The target was a DUF86 domain-containing protein from Microbacteriaceae: MRRTDRECLQDALDHLTVLQAHLAESDRDDQMVMDAAALRLSAAIDSVALVSEETRKGAIDGSSWRLIKSMRNRIVHAYGFMDPAVLRATFDDDIGGFERDVRRLLETLRIG

The starting binder was a 112-residue nanobody: EVQLVESGGGLVQAGGSLRLSCVASGIDKLRYGLAWYRQPPGNERDWVATIVLFLTDSADSVKGRFTVSRDNAKNTLYLQMNSLEPEDTATYYCWDERRNIWGQGTLVTVSS

A model of the two together, with the target as the first chain:
Amino acid sequence: MRRTDRECLQDALDHLTVLQAHLAESDRDDQMVMDAAALRLSAAIDSVALVSEETRKGAIDGSSWRLIKSMRNRIVHAYGFMDPAVLRATFDDDIGGFERDVRRLLETLRIG
Amino acid sequence: EVQLVESGGGLVQAGGSLRLSCVASGIDKLRYGLAWYRQPPGNERDWVATIVLFLTDSADSVKGRFTVSRDNAKNTLYLQMNSLEPEDTATYYCWDERRNIWGQGTLVTVSS
């Protein structure tokens, strides 16, 4: 059956929690750790993609969403061509912001 | 508190180049969901370029001529504008999507 927007957002947070645990508990230079984190990022983005567009627009601008989906597509379809520095910078600097957007959307649904 | 300050605007002849900067201050730094917009005289604010998860995209009208980038060490967002045309004349704004805050703008005038 179809998952609700709330359930999809929680799925995304669960993936991001595992991603952060991988990065915190392991050597960040380990390729296996980076591969696992990248897989979890793509899964988190896929979970947000199942959220209705109307709900998602509450925290994520359309131009940003296109780029977020592009990151997922690169991981799934072109991982061998990705610059590892782009992924590392994303994990170091931008993952927290993405997670906060997902939490903000989820909090909006909890209040409503 | 976070403030965004654009700089680098000015008068330039067609075919010339300019590099705009947007500097953030305060406790929280620029990291996620950043964009440039422009407002031509007498017109609405138009999207120019976005950087998210270290991936970039730009409007068709500036693609190939304008490049958005960021330097996290300097907490600065850049817009490199090449091959400027009179139609690029506008006030340019940086936007922090997460906080929904705008800079005050920097004027770019492109003359024939």
């Amino acid at each position: 059956m179809r998952r609700t927007d709330r359930e999809c957002l929680q799925d995304a947070l669960d993936h991001l929690t595992v991603l952060q645990a991988h990065l915190a508990e392991s050597d960040r230079d380990d390729q296996m750790v980076m591969d696992a984190a990248a897989l979890r990022l793509s899964a988190a983005i896929d979970s947000v993609a199942l959220v209705s567009e109307e709900t998602r627009k509450g925290a994520i601008d359309g131009s940003s969403w296109r780029l977020i989906k592009s990151m997922r597509n690169r991981i799934v379809h072109a991982y061998g061509f990705m610059d590892p520095a782009v992924l590392r910078a994303t994990f170091d600097d931008d993952i927290g912001g993405f997670e906060r957007d997902v939490r903000r959307l989820l909090e909006t649904l909890r209040i409503g | 508190e976070v403030q965004l300050v654009e700089s680098g605007g000015g008068l330039v002849q067609a075919g010339g180049s300019l590099r705009l900067s947007c500097v953030a201050s305060g406790i929280d730094k620029l990291r996620y969901g950043l964009a440039w917009y422009r407002q031509p005289p007498g017109n609405e604010r138009d999207w120019v370029a976005t950087i998210v998860l270290f991936l970039t995209d730009s409007a068709d009208s500036v693609k190939g001529r304008f490049t958005v980038s960021r330097d996290n060490a300097k907490n600065t967002l850049y817009l490199q504008m090449n091959s400027l045309e009179p139609e690029d004349t506008a006030t340019y704004y940086c936007w922090d999507e997460r906080r929904n805050i705008w800079g005050q703008g920097t004027l770019v005038t492109v003359s024939s």

The site was mostly helical, with hydrophobic target residues (Leu67, Ile68, Met71, Phe98) lying beside acidic ones (Asp93, Asp94, Asp101) and a loop carrying Asp61. The nanobody reached it through all three CDRs and a few framework residues. Numbering runs sequentially along each chain and follows no antibody scheme. All structures and binding changes here were computed, not measured in the lab.

The first candidate paired Leu53Pro in CDR2 with Arg98Tyr in CDR3, and the predicted effect on binding was strongly unfavorable. Leu53 had rested against the target's Ile68, Met71, Thr90 and Asp94, with backbone hydrogen bonds to the last two, while Arg98 had formed a salt bridge with Asp101. The variant could not be docked reliably. Proline lacks a backbone NH and may have disrupted those bonds, but neither mutation was tested alone.

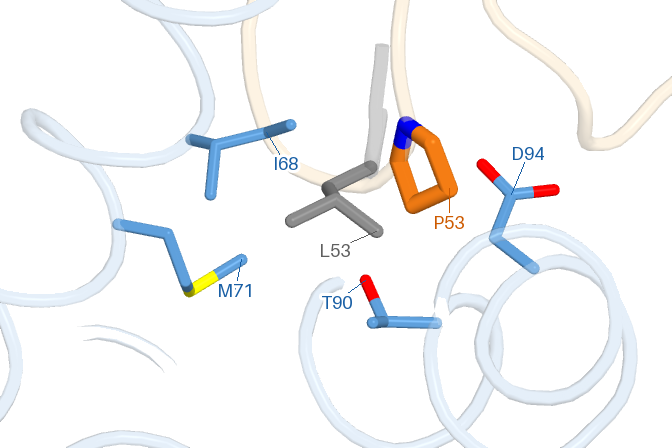
Leu53Pro laid onto the parent's pose near target Ile68, Met71, Thr90 and Asp94, with the old side chain gray, the new one orange and target residues blue. Only one of the repeated predictions is pictured each time, with dashes for its possible hydrogen bonds; only those that persist from model to model count as bonds in the text.

Predicted affinity following Leu53Phe turned out higher. Phenylalanine kept leucine's contacts, backbone hydrogen bonds included, and also reached the target's Phe98. The larger ring probably filled this hydrophobic patch more completely. This candidate became the parent.

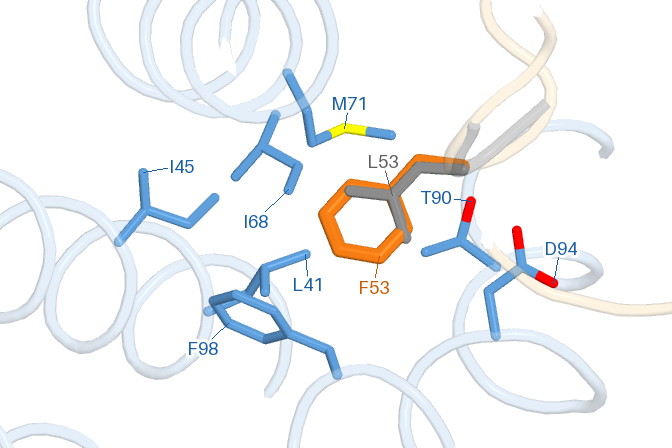
Leu53Phe with target Ile68, Met71, Thr90, Asp94 and Phe98.

Tyr32His in CDR1, together with Arg98Phe, came out worse than the parent in the prediction. Histidine retained tyrosine's hydrogen bond to the target's Asp101 and its contacts with Asp94, Gly97 and Phe98, but no longer packed against Asp101. The new phenylalanine lay against target Arg100 and could not replace arginine's salt bridge to Asp101. Either loss could have mattered, and the pair was dropped.

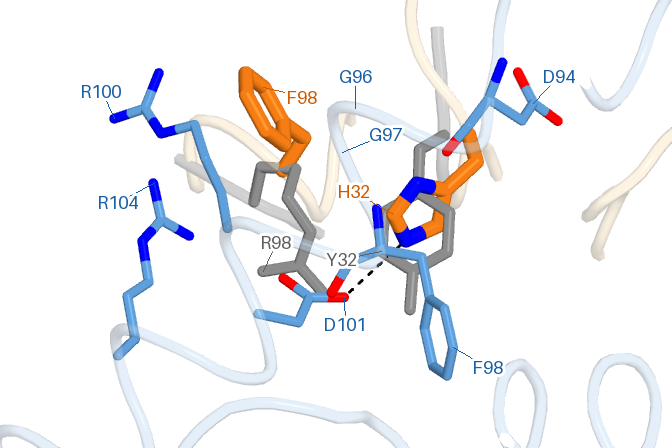
Tyr32His and Arg98Phe with target Asp94, Phe98, Arg100, Asp101 and Arg104.

In the Phe53Ser variant, modelled binding was much weaker than in the parent. Serine hydrogen-bonded to the target's Thr90 but lost Ile68, Met71, Asp94 and Phe98, and the binder's neighboring Phe54 shifted toward Met71 and Arg74. A small polar side chain apparently left the hydrophobic patch unfilled.

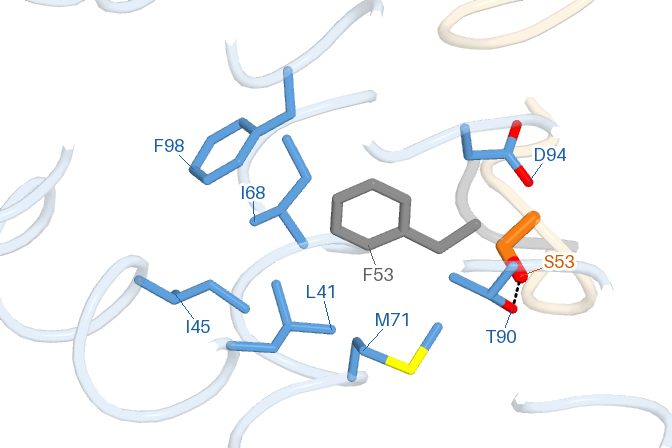
Phe53Ser with target Ile68, Met71, Thr90, Asp94 and Phe98.

When Phe53Val and Leu55Met were introduced, the predicted complex was far weaker. Leu55, also in CDR2, had lain against the target's Ser70, Met71 and Arg74. No dependable binding pose emerged, so there were no new contacts to compare. Valine may have been too short to stand in for the ring, although the methionine could also have contributed.

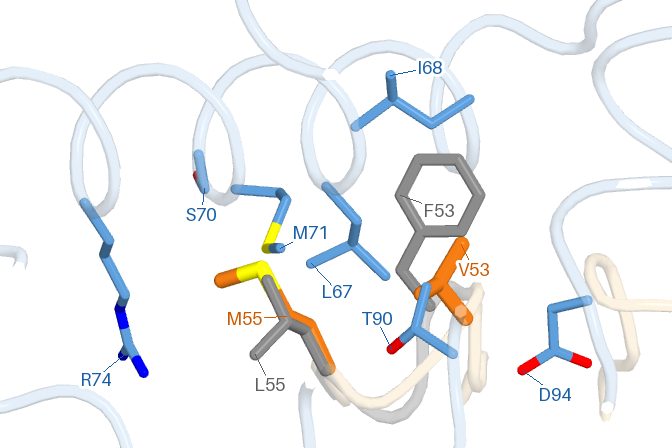
Phe53Val and Leu55Met with target Leu67, Ile68, Ser70, Met71, Arg74 and Thr90.

The Gly33Ser variant was expected to bind more tightly than the parent. This CDR1 glycine had only grazed the target's Ser64, whereas serine made a hydrogen bond to it. A small hydroxyl seems to have suited the gap, even though a few contacts elsewhere fell away, including the one between binder Phe54 and target Asp94. Ser33 was carried forward alongside Phe53.

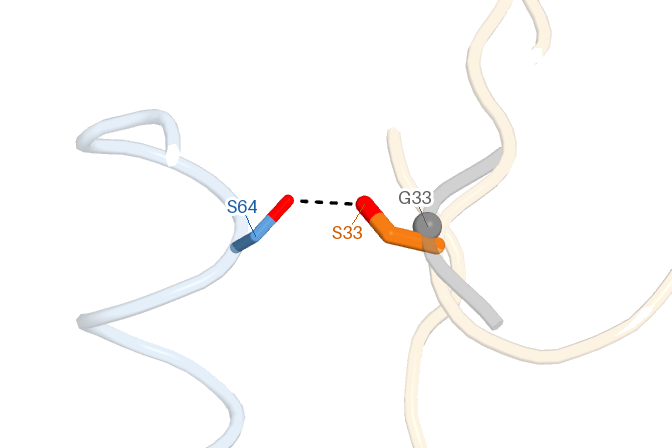
Gly33Ser with target Ser64.

Arg31Leu, in CDR1, was evaluated next, and the computed call was strongly unfavorable. Arginine had packed against the target's Asp93 and formed a salt bridge with it, while leucine merely brushed Asp94 and Arg100. The binder's adjacent Tyr32 also lost its hold on Ile68 and its backbone hydrogen bond to Asp94. The charge pair may therefore have helped to seat the whole loop.

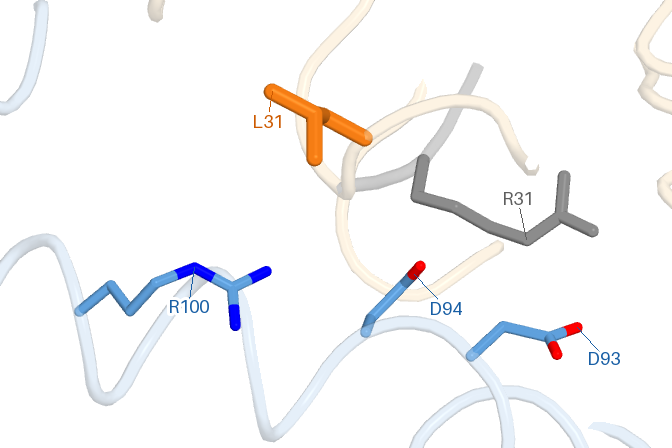
Arg31Leu with target Asp93, Asp94 and Arg100.

With Val52Arg in CDR2, predicted affinity fell sharply. Valine had fitted against the target's Ser64, Leu67 and Ile68. Arginine still touched the latter two and added a hydrogen bond to Ser64 and a salt bridge to Asp101, but binder Tyr32 lost contact with Ile68 and Phe98. The likely lesson is that new polar bonds could not pay for putting a long, charged side chain into a snug, largely nonpolar spot.

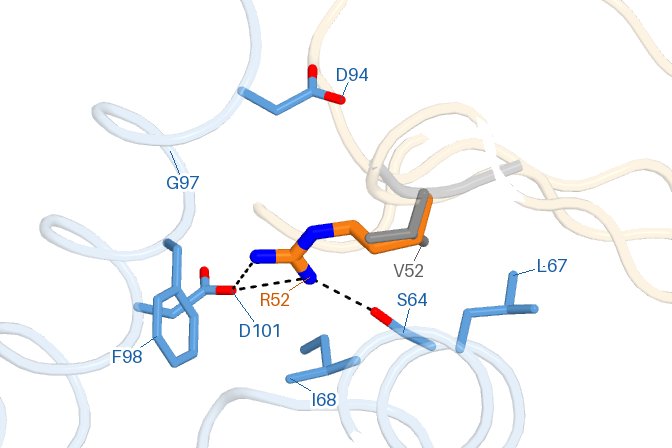
Val52Arg with target Ser64, Leu67, Ile68, Phe98 and Asp101.

Set against the parent, Arg98Ile was predicted to be much worse. In this parent, arginine lay against the target's Arg100, so removing a like charge might have looked helpful. Isoleucine instead touched Gly97 and made a backbone hydrogen bond to Arg104, while the salt bridge from binder Arg31 to Asp93 disappeared. The local contacts did not explain so large a drop, though that more distant loss may have been part of it.

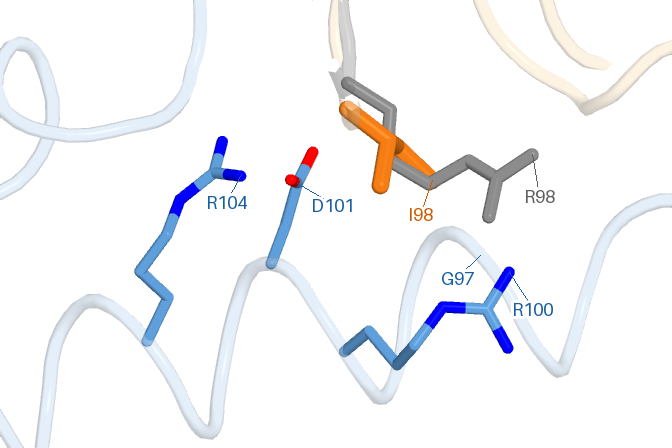
Arg98Ile with target Gly97, Arg100, Asp101 and Arg104.

In the variant combining Arg31Ser with Glu97Tyr in CDR3, the modelled association was weaker than in the parent. Serine made no lasting contact, leaving the target's Asp93 without its salt bridge. Tyrosine traded glutamate's hydrogen bonds to Ser64 and the Asp61 backbone for one to the Lys57 backbone, and lay along Ala59, Ile60 and Asp61. The result was consistent with a need for Arg31, but the tyrosine's share could not be separated out.

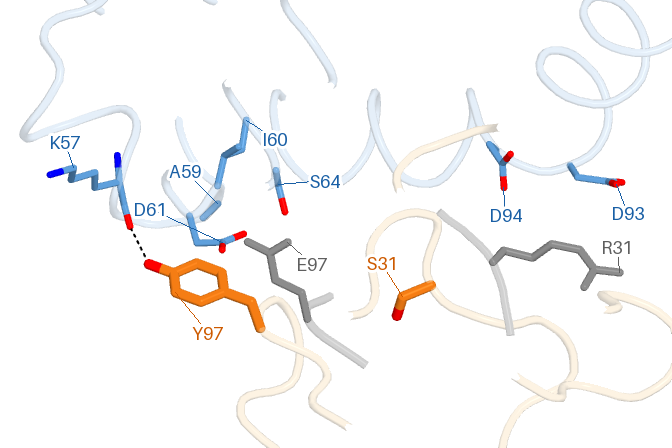
Arg31Ser and Glu97Tyr with target Lys57, Ala59, Ile60, Asp61, Ser64 and Asp93.

When Phe53Asp was introduced, the computed complex was much weaker. It had no trustworthy pose from which to read contacts. A carboxylate in place of the ring would have faced the target's hydrophobic residues and sat close to Asp94, so the cost of burying a charge and electrostatic repulsion were both plausible causes.

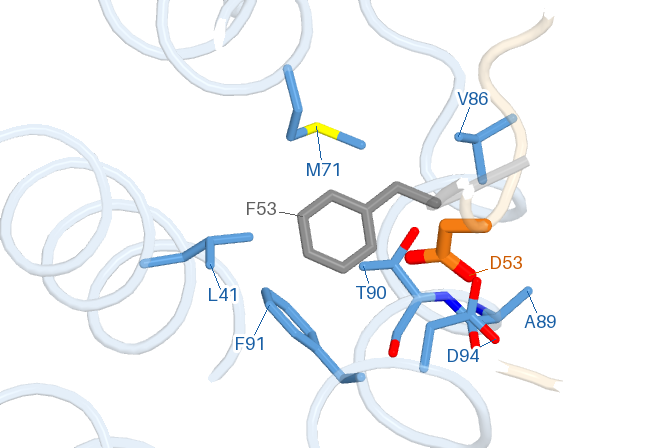
Phe53Asp laid onto the parent's pose near target Met71, Thr90, Phe91 and Asp94.

One would expect the Glu97Lys variant, going by the prediction, to bind about as tightly as the parent. Lysine gave up the hydrogen bonds to the target's Asp61 backbone and Ser64, gaining one to the Ala59 backbone and a salt bridge to Asp101. It also came near the positively charged Arg104. The gains and losses seem to have cancelled, and the parent was kept.

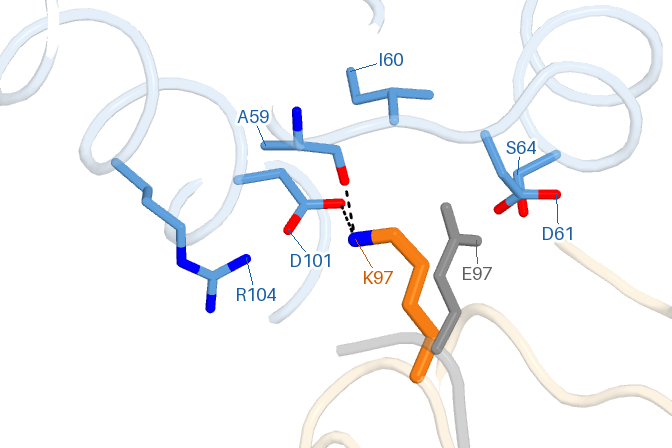
Glu97Lys with target Ala59, Asp61, Ser64, Asp101 and Arg104.

Glu97Gln and Asn100Arg, both in CDR3, were evaluated together, and the predicted effect was favorable. Glutamine kept glutamate's hydrogen bonds, added others to the target's Ala59 backbone and Asp101, and packed against Ile60. Binder Trp95 also went from leaning on Asp61 to hydrogen-bonding with it. The binder's Asn100 had made no stable contact, and arginine there only skimmed Gly58 and Ala59. A neutral amide that can both donate and accept hydrogen bonds plausibly suited these acidic surroundings, but neither mutation was isolated. Both entered the parent.

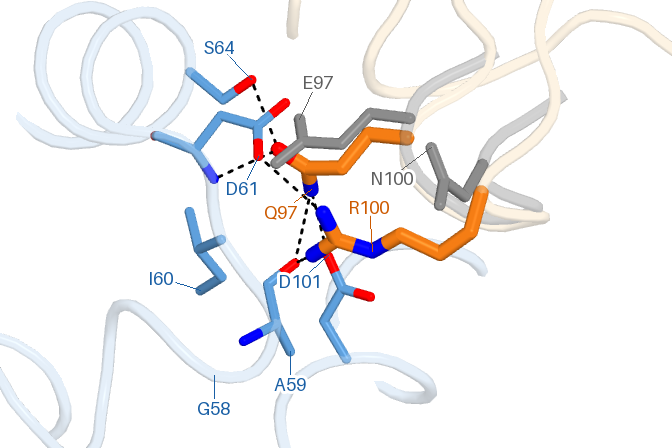
Glu97Gln and Asn100Arg with target Gly58, Ala59, Ile60, Asp61, Ser64 and Asp101.

Modelled affinity after Tyr32Gly was far lower. Tyrosine had spanned the target's Ile68, Asp94, Gly97, Phe98 and Asp101, hydrogen-bonding to the last of these. Glycine preserved only the backbone hydrogen bond to Asp94, and binder Gln97 lost its own bond to Asp101. Removing the ring probably left a cavity in the middle of the interface.

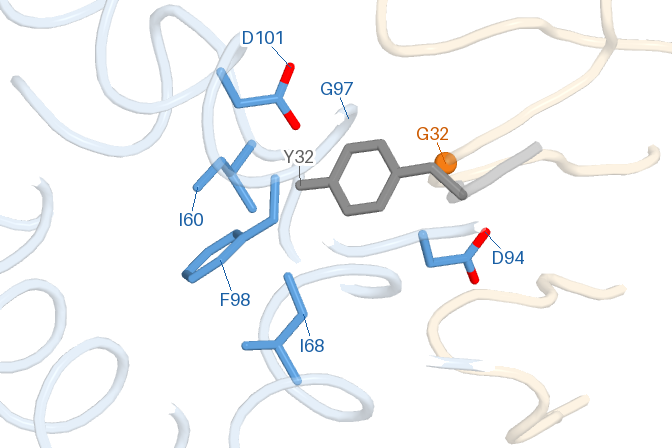
Tyr32Gly with target Ile68, Asp94, Gly97, Phe98 and Asp101.

For Arg31His, the computed comparison with the parent came out much worse. Histidine lost the salt bridge to the target's Asp93 and made only glancing contact with Asp101. Being shorter and mostly uncharged at neutral pH, it was presumably a poor substitute. As with leucine and serine at this position, binder Tyr32 also slipped off Ile68.

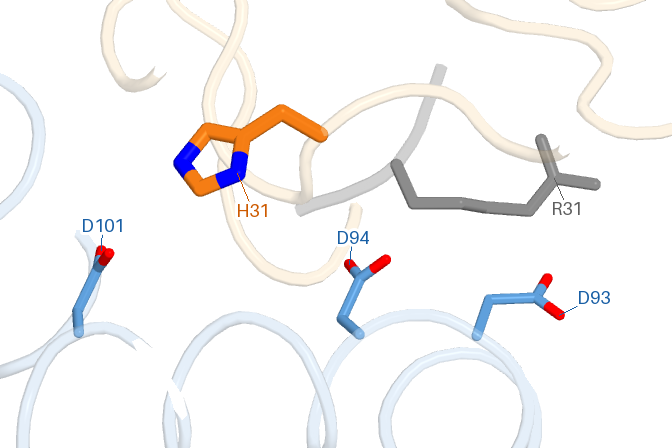
Arg31His with target Asp93, Asp94 and Asp101.

In the variant carrying Thr50Asn and Val52Gln in CDR2, predicted binding was weaker than in the parent. Asparagine kept threonine's packing against the target's Ser63 and Leu67, though its hydrogen bond now went to the Ser63 backbone. Glutamine kept valine's contacts and hydrogen-bonded to Ser64, while binder Ser33 lost its bond to that residue and Tyr32 lost Ile68. As with arginine, a longer polar side chain at position 52 may have crowded its neighbors, but Asn50 could have played a part too. The pair was not kept.

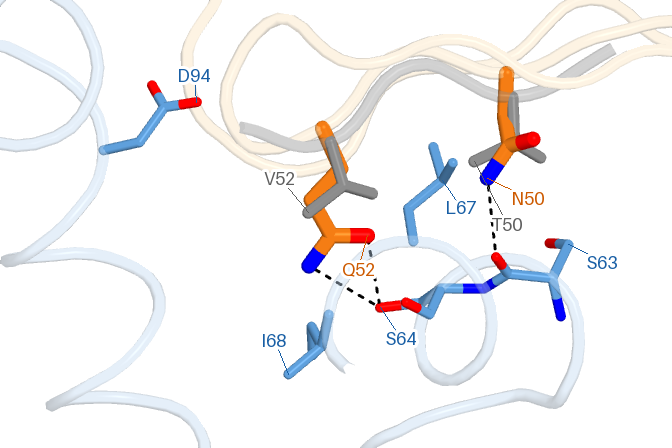
Thr50Asn and Val52Gln with target Ser63, Ser64, Leu67 and Ile68.

The best design overall carried Gly33Ser, Leu53Phe, Glu97Gln and Asn100Arg. It had a confidently modelled interface and was predicted to bind far better than the starting nanobody.

Its sequence was: EVQLVESGGGLVQAGGSLRLSCVASGIDKLRYSLAWYRQPPGNERDWVATIVFFLTDSADSVKGRFTVSRDNAKNTLYLQMNSLEPEDTATYYCWDQRRRIWGQGTLVTVSS

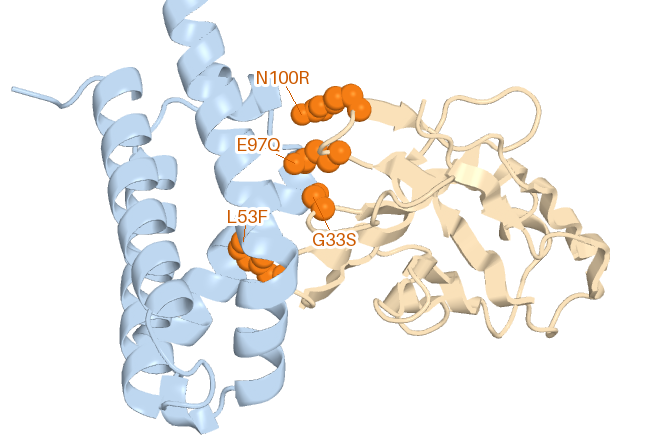
The final complex, with the target pale blue, the binder pale orange and the side chains that differ from the start shown as orange spheres.

For this target, the predictions favored a hydrophobic center ringed by well-placed polar partners. At the center, the binder did best with phenylalanine at 53 against the target's Ile68, Met71 and Phe98, tyrosine at 32 reaching from Ile68 to Asp101, and compact valine at 52 against Leu67 and Ile68. Around that, they favored arginine at 31 for the target's Asp93 and serine at 33 for Ser64. Position 97 tolerated either charge and did best as glutamine, seen only together with arginine at 100. Arginine at binder position 98 was worth keeping, although the reason remained unclear.

The predictions argued against small or charged residues at 53, long polar ones at 52, removing the ring at 32, and replacing either Arg31 or Arg98. An extra hydrogen bond or salt bridge was no guarantee of better predicted binding, particularly when it came at the expense of the central packing.